The target is a cyanobacterial antitoxin VbhA domain-containing protein.

Target sequence: MKISRPNAKNPTAEEIRELEKLKATIERATADGKVTRQELETIKALEWADGKISVQELELYRTLILEKIEKGELEYEW

Starting antibody Fv, numbered sequentially along each chain: VH: QVQLQESGPGLVKPSQTLSLTCSFSGFSLSTSWVRVGWIRQPSGKGLEWLAHISRKDKTFYNPSLKSRLTISKDTSKNQVSLKITSVTAADTAVYFCARHRSPYNGLDSWGQGTLVTVSS VL: DIQMTQSTSSLSASVGDRVTITCRASQSISMNLNWYQQKPGKAVKLLIYWANLLASGVPSRFSGSGSGTDYTLTISSLQQEDFATYFCQQTSSNSYTFGQGTKLEIK

This is the structural model for those sequences.
């Protein structure tokens, strides 16, 4: 489930570039089927820049990390 | 196919030590990054977390009970054990063990629980 | 130690009703909140993790919401098998704590 968007507007070109950068970072960190605590803190810092998180950034965190752990496709190294 | 099963003494006398064992299958503490822990539930009451142990023998205890609790593991047997010293009637409960794969994903597999009664 | 409060201990409802169950943390837990279902004689079942993600095999009528200190579990159309006790749990600290539970009963 996504956090609701405040106004259903299209993302800016800068927001799209930031989303692609975030996605690439997550894909690199999870490529071996594992994610460490340090890698996850780095990813969270990229997602929560300026103390806010967009719906699109939250969805990447959910789908590429948390749901994969739930399905057994990704392992969290404590 | 993850399964956990608790075993315990059924009945324990006051002031004695309660010993519980969680046997599990479908994962291993030697090859996976998980925590296994204990939760209890007195009759008609809520759930109380007791302790967790990790692959690298890091232990975590409920602060209100810490002085009476010891959690340990036997990785070769796929077992995690809990001891509670100096038991009273307040320790009568159903005891569960459960698996935790990350701080974000909850306790995703639980045993069915084992009842322990503390009585003279 | 982070205290978790479920202010309603018992709630009556009918099949087909929309039900919400609330949980409040004594401090912000940053979405590190899980919901569990317990039926008599059964193992406890994880329903929701990270405030709003459904665990495997959980029906879509269950949903979670909230942030910071205030969280809710919603059942959009109550079914016969949903009558159970529901617990919230925080994992923001290494000292996990549960709410007291909310028993959902047939009206």
């Amino acid at each position: 489930m996504k956090i609701s968007r405040p106004n259903a507007k299209n993302p800016t070109a800068e927001e799209i570039r930031e989303l692609e950068k975030l996605k690439a970072t997550i894909e690199r960190a999870t490529a071996d089927g594992k994610v460490t605590r340090q890698e996850l803190e780095t990813i969270k810092a990229l997602e929560w820049a300026d103390g806010k998180i967009s719906v699109q950034e939250l969805e990447l965190y959910r789908t590429l990390i948390l749901e994969k752990i739930e399905k057994g496709e990704l392992e969290y190294e404590w | 196919q993850v399964q956990l099963q608790e075993s315990g003494p059924g009945l324990v006398k006051p002031s004695q030590t309660l010993s519980l064992t969680c046997s599990f299958s479908g994962f291993s503490l030697s090859t996976s990054w998980v925590r296994v822990g204990w939760i209890r539930q007195p009759s008609g009451k809520g759930l109380e977390w007791l302790a967790h142990i990790s692959r690298k023998d890091k232990t975590f205890y409920n602060p209100s009970l810490k002085s009476r609790l010891t959690i340990s593991k036997d990785t070769s047997k796929n077992q995690v054990s809990l001891k509670i010293t100096s038991v009273t009637a307040a320790d009568t409960a159903v005891y569960f063990c459960a698996r935790h794969r990350s701080p974000y994903n909850g306790l995703d597999s639980w045993g069915q629980g084992t009842l322990v009664t503390v009585s003279s | 130690d982070i205290q978790m409060t479920q202010s309603t201990s018992s709630l009556s409802a009918s099949v087909g009703d929309r039900v919400t169950i609330t949980c409040r943390a004594s401090q912000s837990i940053s979405m590190n909140l899980n919901w569990y279902q317990q039926k008599p004689g059964k193992a406890v079942k994880l329903l929701i993790y990270w405030a709003n993600l459904l665990a495997s095999g959980v029906p879509s009528r269950f949903s979670g919401s909230g942030s910071g200190t205030d969280y809710t579990l919603t059942i959009s159309s109550l079914q016969q098998e949903d009558f159970a006790t529901y617990f919230c749990q925080q994992t923001s600290s290494n000292s996990y704590t549960f709410g007291q539970g909310t028993k959902l009963e047939i009206k």

Every structure and binding outcome here is a computed prediction, not a measurement.

The first variant combines heavy W33F, heavy S102A and light N52V. Heavy Trp33 lies against target Glu75 and Glu77, heavy Ser102 touches target Ile69 and Tyr76, and light Asn52 hydrogen-bonds to target Arg62. This variant is predicted to bind about as tightly as the starting design, which stays the running best. The pose shifts, bringing Phe33 to target Ile69 and Glu70, Ala102 to Tyr76 and Trp78, and Val52 to Ile3. New packing may offset the hydrogen bonds that heavy Arg101 loses.

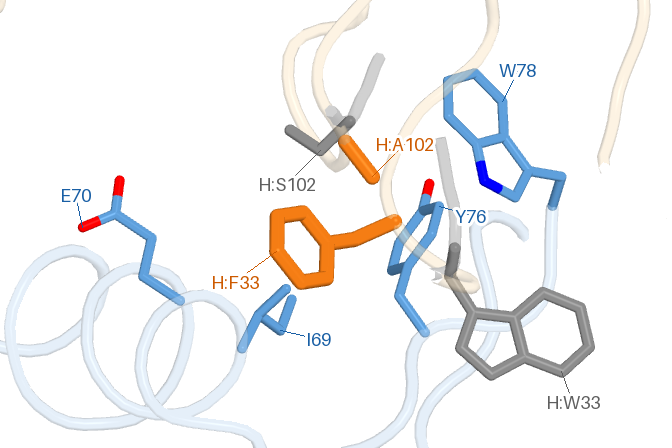
Heavy W33F and S102A, with the old binder overlaid on the new pose, old side chains in gray, new ones in orange, and target Ile69, Glu70, Tyr76 and Trp78 in blue. Dashes in these pictures mark polar contacts in a single prediction; the text counts only contacts that most of the models share.

Heavy P103L replaces a CDR-H3 proline resting against target Tyr76 and Trp78. Predicted recognition of the target is far poorer than in the running best. No reliable pose emerges, but proline's compact ring plausibly both fits these aromatics and shapes the loop.

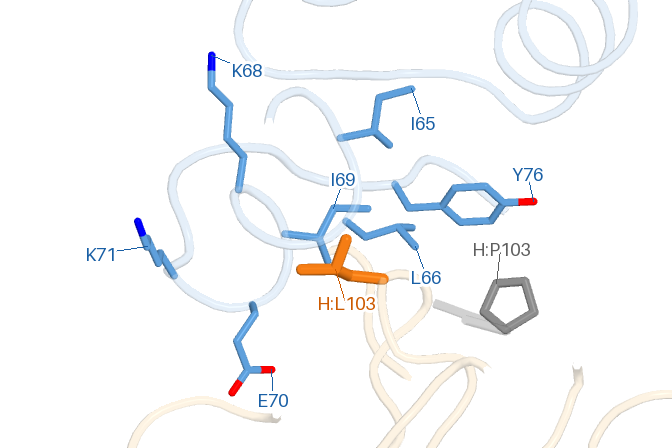
Heavy P103L overlaid on the earlier pose, near target Leu66, Ile69, Glu70 and Tyr76.

Heavy R101I removes a CDR-H3 arginine that forms a salt bridge with target Glu70 and hydrogen-bonds to the backbone of Ile69 and Glu70. The model expects binding to fall. The variant cannot be placed with confidence, though a short hydrocarbon side chain presumably misses arginine's reach and hydrogen-bond donors.

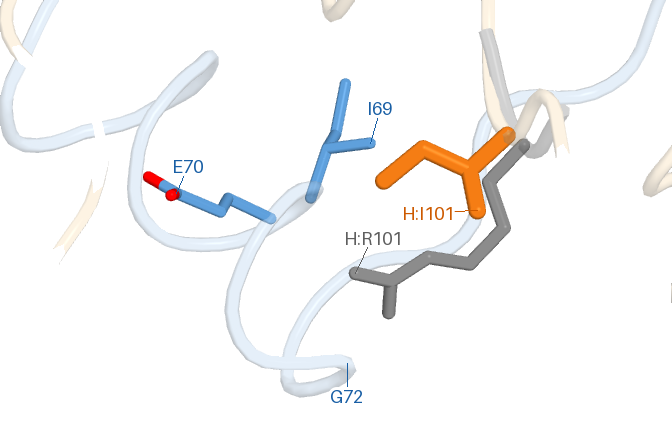
Heavy R101I with target Ile69, Glu70 and Gly72.

Heavy V34I, heavy H100L and light N52I come together. Heavy Val34 grazes target Trp78, heavy His100 packs against it, and light Asn52 bonds to target Arg62. In the prediction, this variant performs far worse than the running best. With no dependable pose, the loss cannot be assigned to any one swap.

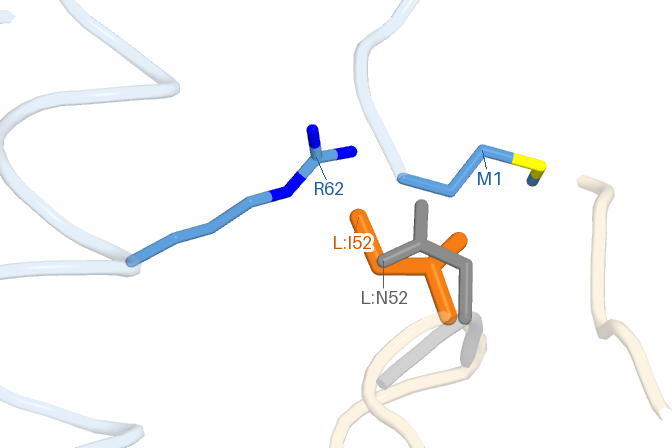
Light N52I overlaid on the earlier pose, with target Met1 and Arg62.

Heavy W33N changes the CDR-H1 tryptophan that covers target Glu75 and Glu77 and makes a backbone hydrogen bond to Glu75. The predicted effect on binding is negative. The new contacts are uncertain, but asparagine probably offers too little surface to replace the indole.

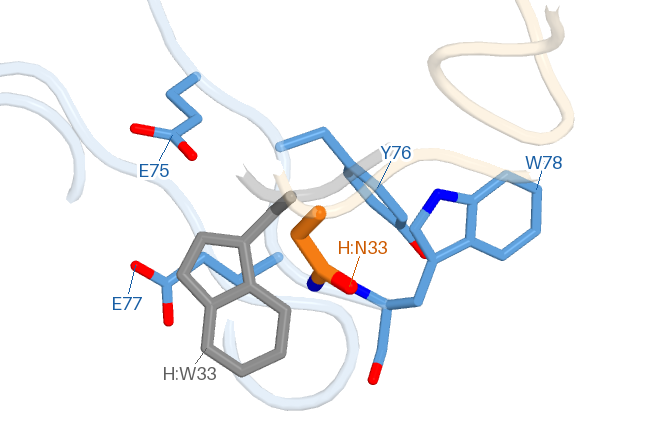
Heavy W33N beside target Glu75, Tyr76, Glu77 and Trp78.

Another variant carries heavy S32F, heavy N105R and light Y49G. Heavy Ser32 only brushes target Glu75, heavy Asn105 bonds to the backbone of target Leu66 and touches Ile69, and light Tyr49, a framework residue, leans on target Glu70. In the model, this set seems to hurt binding badly. It yields no trustworthy pose. Crowding from the larger side chains or the loss of the tyrosine ring could be responsible.

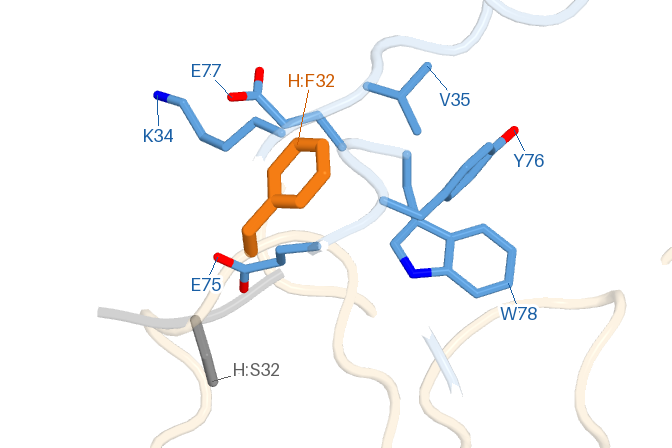
Heavy S32F overlaid on the earlier pose, near target Lys34, Glu75 and Trp78.

Heavy S102P alters the CDR-H3 serine next to target Ile69 and Tyr76. Taken alone, this swap is expected to leave the antibody binding far less tightly than the running best. Its placement is unresolved. Proline removes a backbone NH and restricts the chain, which could distort the loop just ahead of heavy Pro103.

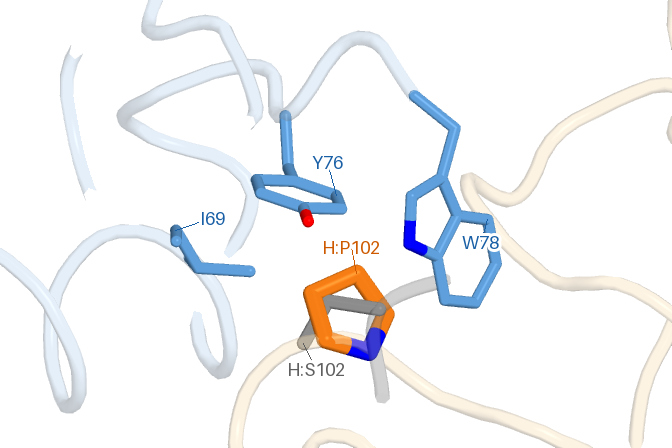
Heavy S102P with target Ile69, Tyr76 and Trp78.

Heavy Y104D replaces a CDR-H3 tyrosine that contacts target Leu40 and Leu66 and hydrogen-bonds to Lys44. Predicted recognition improves, and this variant becomes the running best. Asp104 forms a salt bridge with target Lys44, hydrogen-bonds to Tyr61 and still touches Leu66. Pairing the lysine with a negative charge seems to outweigh the hydrogen bonds lost from heavy Arg101 to target Trp78 and from light Asn52 to target Arg62.

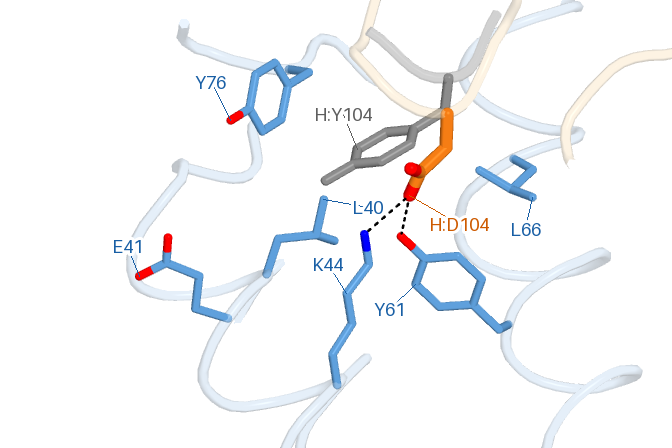
Heavy Y104D among target Leu40, Lys44, Tyr61 and Leu66.

On that background, heavy H100L changes the CDR-H3 histidine lying against target Trp78. The model expects binding to fall sharply. There is no convincing pose, so the contacts cannot say why leucine suits these surroundings so poorly.

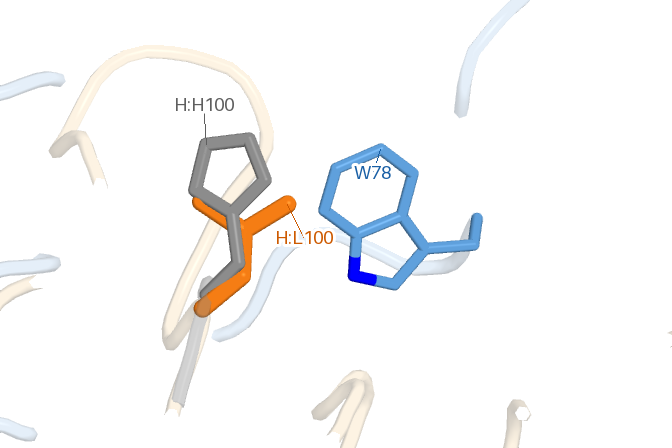
Heavy H100L overlaid on the earlier pose, with target Trp78.

Heavy W33S, V34I and S102V are made together. Trp33 contacts target Glu75 and Glu77, Val34 skims target Trp78, and Ser102 meets target Tyr76. Against the target, the modelled variant performs far worse than the running best. The antibody shifts: Ser33 bonds to target Glu70, Ile34 has no steady partner, and Val102 stays on Tyr76. Heavy Arg55 and Lys56 gain salt bridges to target Glu75, but these apparently cannot make up for losses that include heavy Arg101's hold on target Ile69.

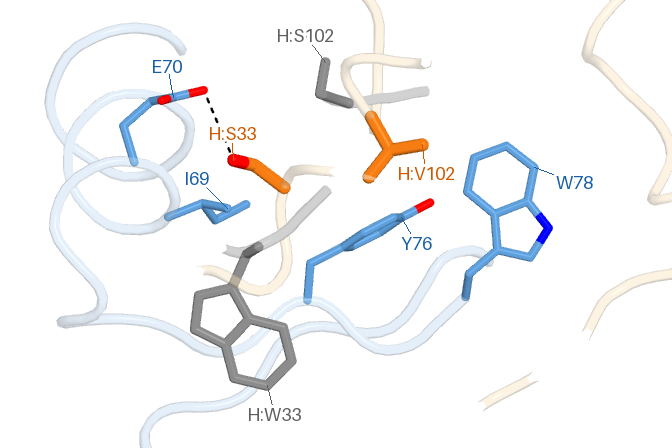
Heavy W33S and S102V, with the old binder overlaid on the new pose, near target Ile69, Glu70, Tyr76 and Trp78.

Heavy S102I puts isoleucine in place of the serine touching target Tyr76. The computed effect on binding is strongly negative. No pose is firm enough to inspect, but a bulky, beta-branched residue may not fit this part of the loop. That would agree with the valine and alanine variants, although both carry other swaps.

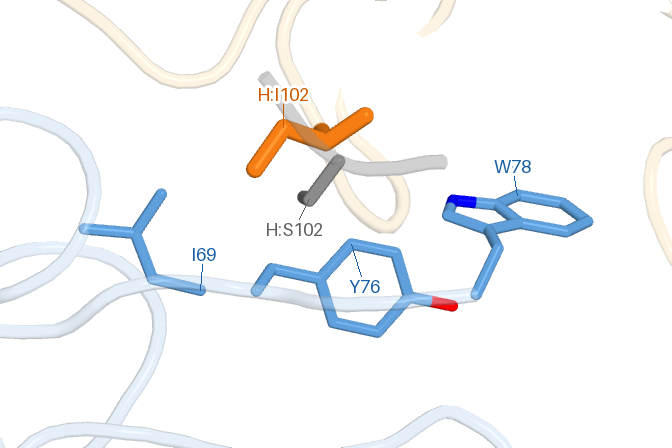
Heavy S102I with target Ile69, Tyr76 and Trp78.

Heavy R35A shortens a CDR-H1 arginine that contacts target Trp78. In the model, this swap seems to help binding, and it joins heavy Y104D in the running best. Ala35 still touches Trp78, heavy His52 and Ser54 now pack against it too, and heavy Lys58 bonds to its backbone. Removing the long side chain probably lets the tryptophan settle against CDR-H2, at the cost of some CDR-H3 packing on target Leu66 and Ile69.

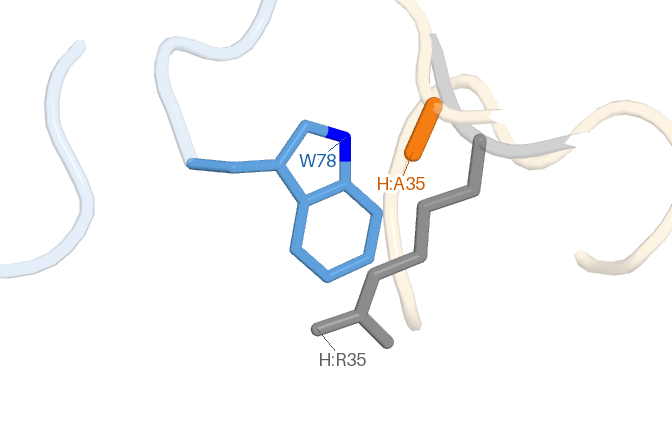
Heavy R35A beside target Trp78.

Light S30F, L53I and A55R make up the next variant. Ser30 in CDR-L1 touches target Trp48, while in CDR-L2, Leu53 rests on target Arg62 and Leu66, and Ala55 just reaches target Glu70. Taken together, the swaps are predicted to give tighter binding, and all three pass into the running best. The new residues keep the same partners. Light Tyr49 gains a hydrogen bond to target Glu70, heavy Trp33 gains a backbone bond to target Trp78, and heavy Arg101 recovers its packing on target Ile69 while losing its Glu70 salt bridge. A phenyl ring against Trp48 is a plausible contributor, but no variant isolates it.

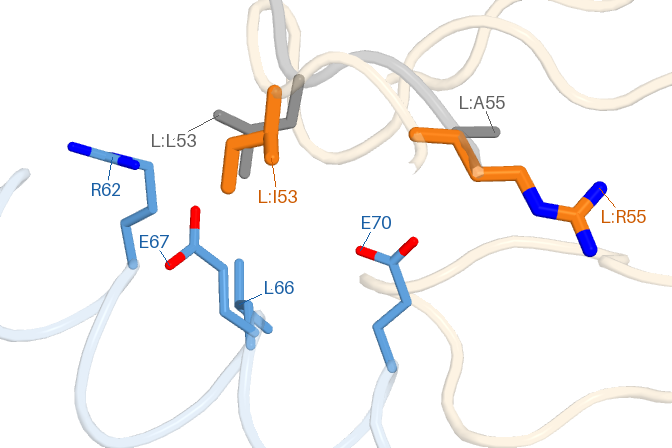
Light L53I and A55R with target Arg62, Leu66, Glu67 and Glu70.

Heavy W33D is combined with light F30D and light N32Y. Heavy Trp33 covers target Glu75 and Glu77, light Phe30 sits on target Trp48, and light Asn32 hydrogen-bonds to target Lys44. Predicted recognition is poorer than in the running best. Asp33 ends up close to the likewise negative target Glu77, Asp30 touches target Met1 and Trp48, and Tyr32 contacts Lys44 without the hydrogen bond. Charge repulsion, reduced aromatic packing and the missing bond could each play a part.

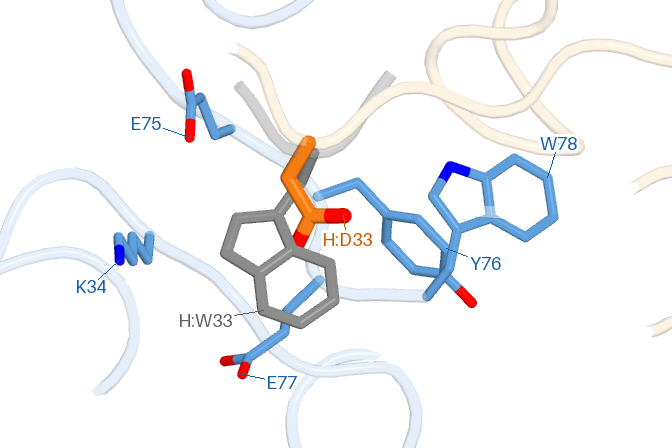
Heavy W33D near target Lys34, Glu75, Glu77 and Trp78.

Heavy H100L is now made in the current running best, where the histidine still lies against target Trp78. The model expects binding to hold, and the running best keeps its histidine. Leu100 maintains the Trp78 contact, though heavy Lys58 loses a salt bridge to target Glu77. The same swap is very costly in the earlier background, so context matters. Perhaps the extra packing around Trp78 after heavy R35A makes the histidine less important, although the light chain differs too.

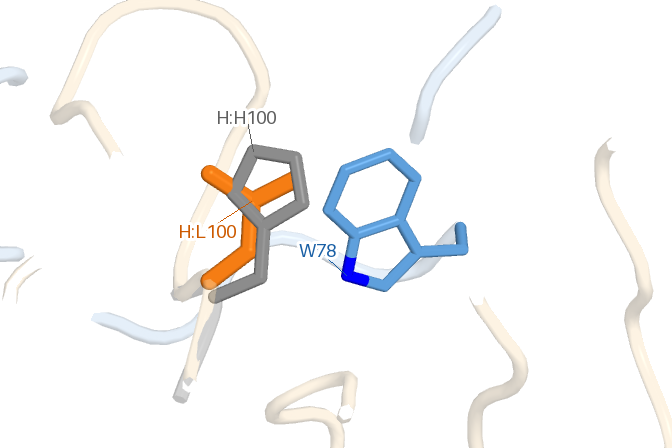
Heavy H100L beside target Trp78.

The best design overall carries heavy R35A and Y104D with light S30F, L53I and A55R. It has a confidently modelled interface and is predicted to bind far better than the start.

Its sequence: VH: QVQLQESGPGLVKPSQTLSLTCSFSGFSLSTSWVAVGWIRQPSGKGLEWLAHISRKDKTFYNPSLKSRLTISKDTSKNQVSLKITSVTAADTAVYFCARHRSPDNGLDSWGQGTLVTVSS VL: DIQMTQSTSSLSASVGDRVTITCRASQSIFMNLNWYQQKPGKAVKLLIYWANILRSGVPSRFSGSGSGTDYTLTISSLQQEDFATYFCQQTSSNSYTFGQGTKLEIK

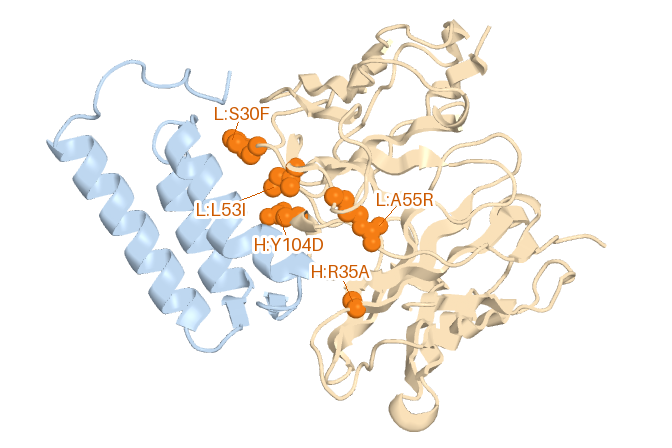
The whole final complex, with the target in pale blue, the binder in pale orange and side chains that differ from the start as orange spheres.

For this target, the predictions favor a binder that makes room for target Trp78 and then surrounds it. That means a small residue at heavy 35, with heavy His52, Ser54, Lys58, Phe60, His100 and Pro103 lining the site. In heavy CDR-H3, they favor arginine at 101 to reach the target backbone at Ile69 and Glu70, a small residue such as serine at 102, proline at 103, and aspartate at 104 facing target Lys44 and Tyr61. Heavy 33 appears to prefer a large aromatic.

On the light chain, the favored design sets Phe30 against target Trp48, lays Trp50 and Ile53 along the target's helical surface from Leu58 to Leu66, and offers hydrogen bonds from Asn32 to target Lys44 and from Tyr49 to target Glu70, though none of these is tested alone. The predictions argue against proline or beta-branched residues at heavy 102, leucine at heavy 103, isoleucine at heavy 101, and small polar or acidic residues at heavy 33. Leucine at heavy 100 is tolerated only in the final background, and brings no predicted gain there.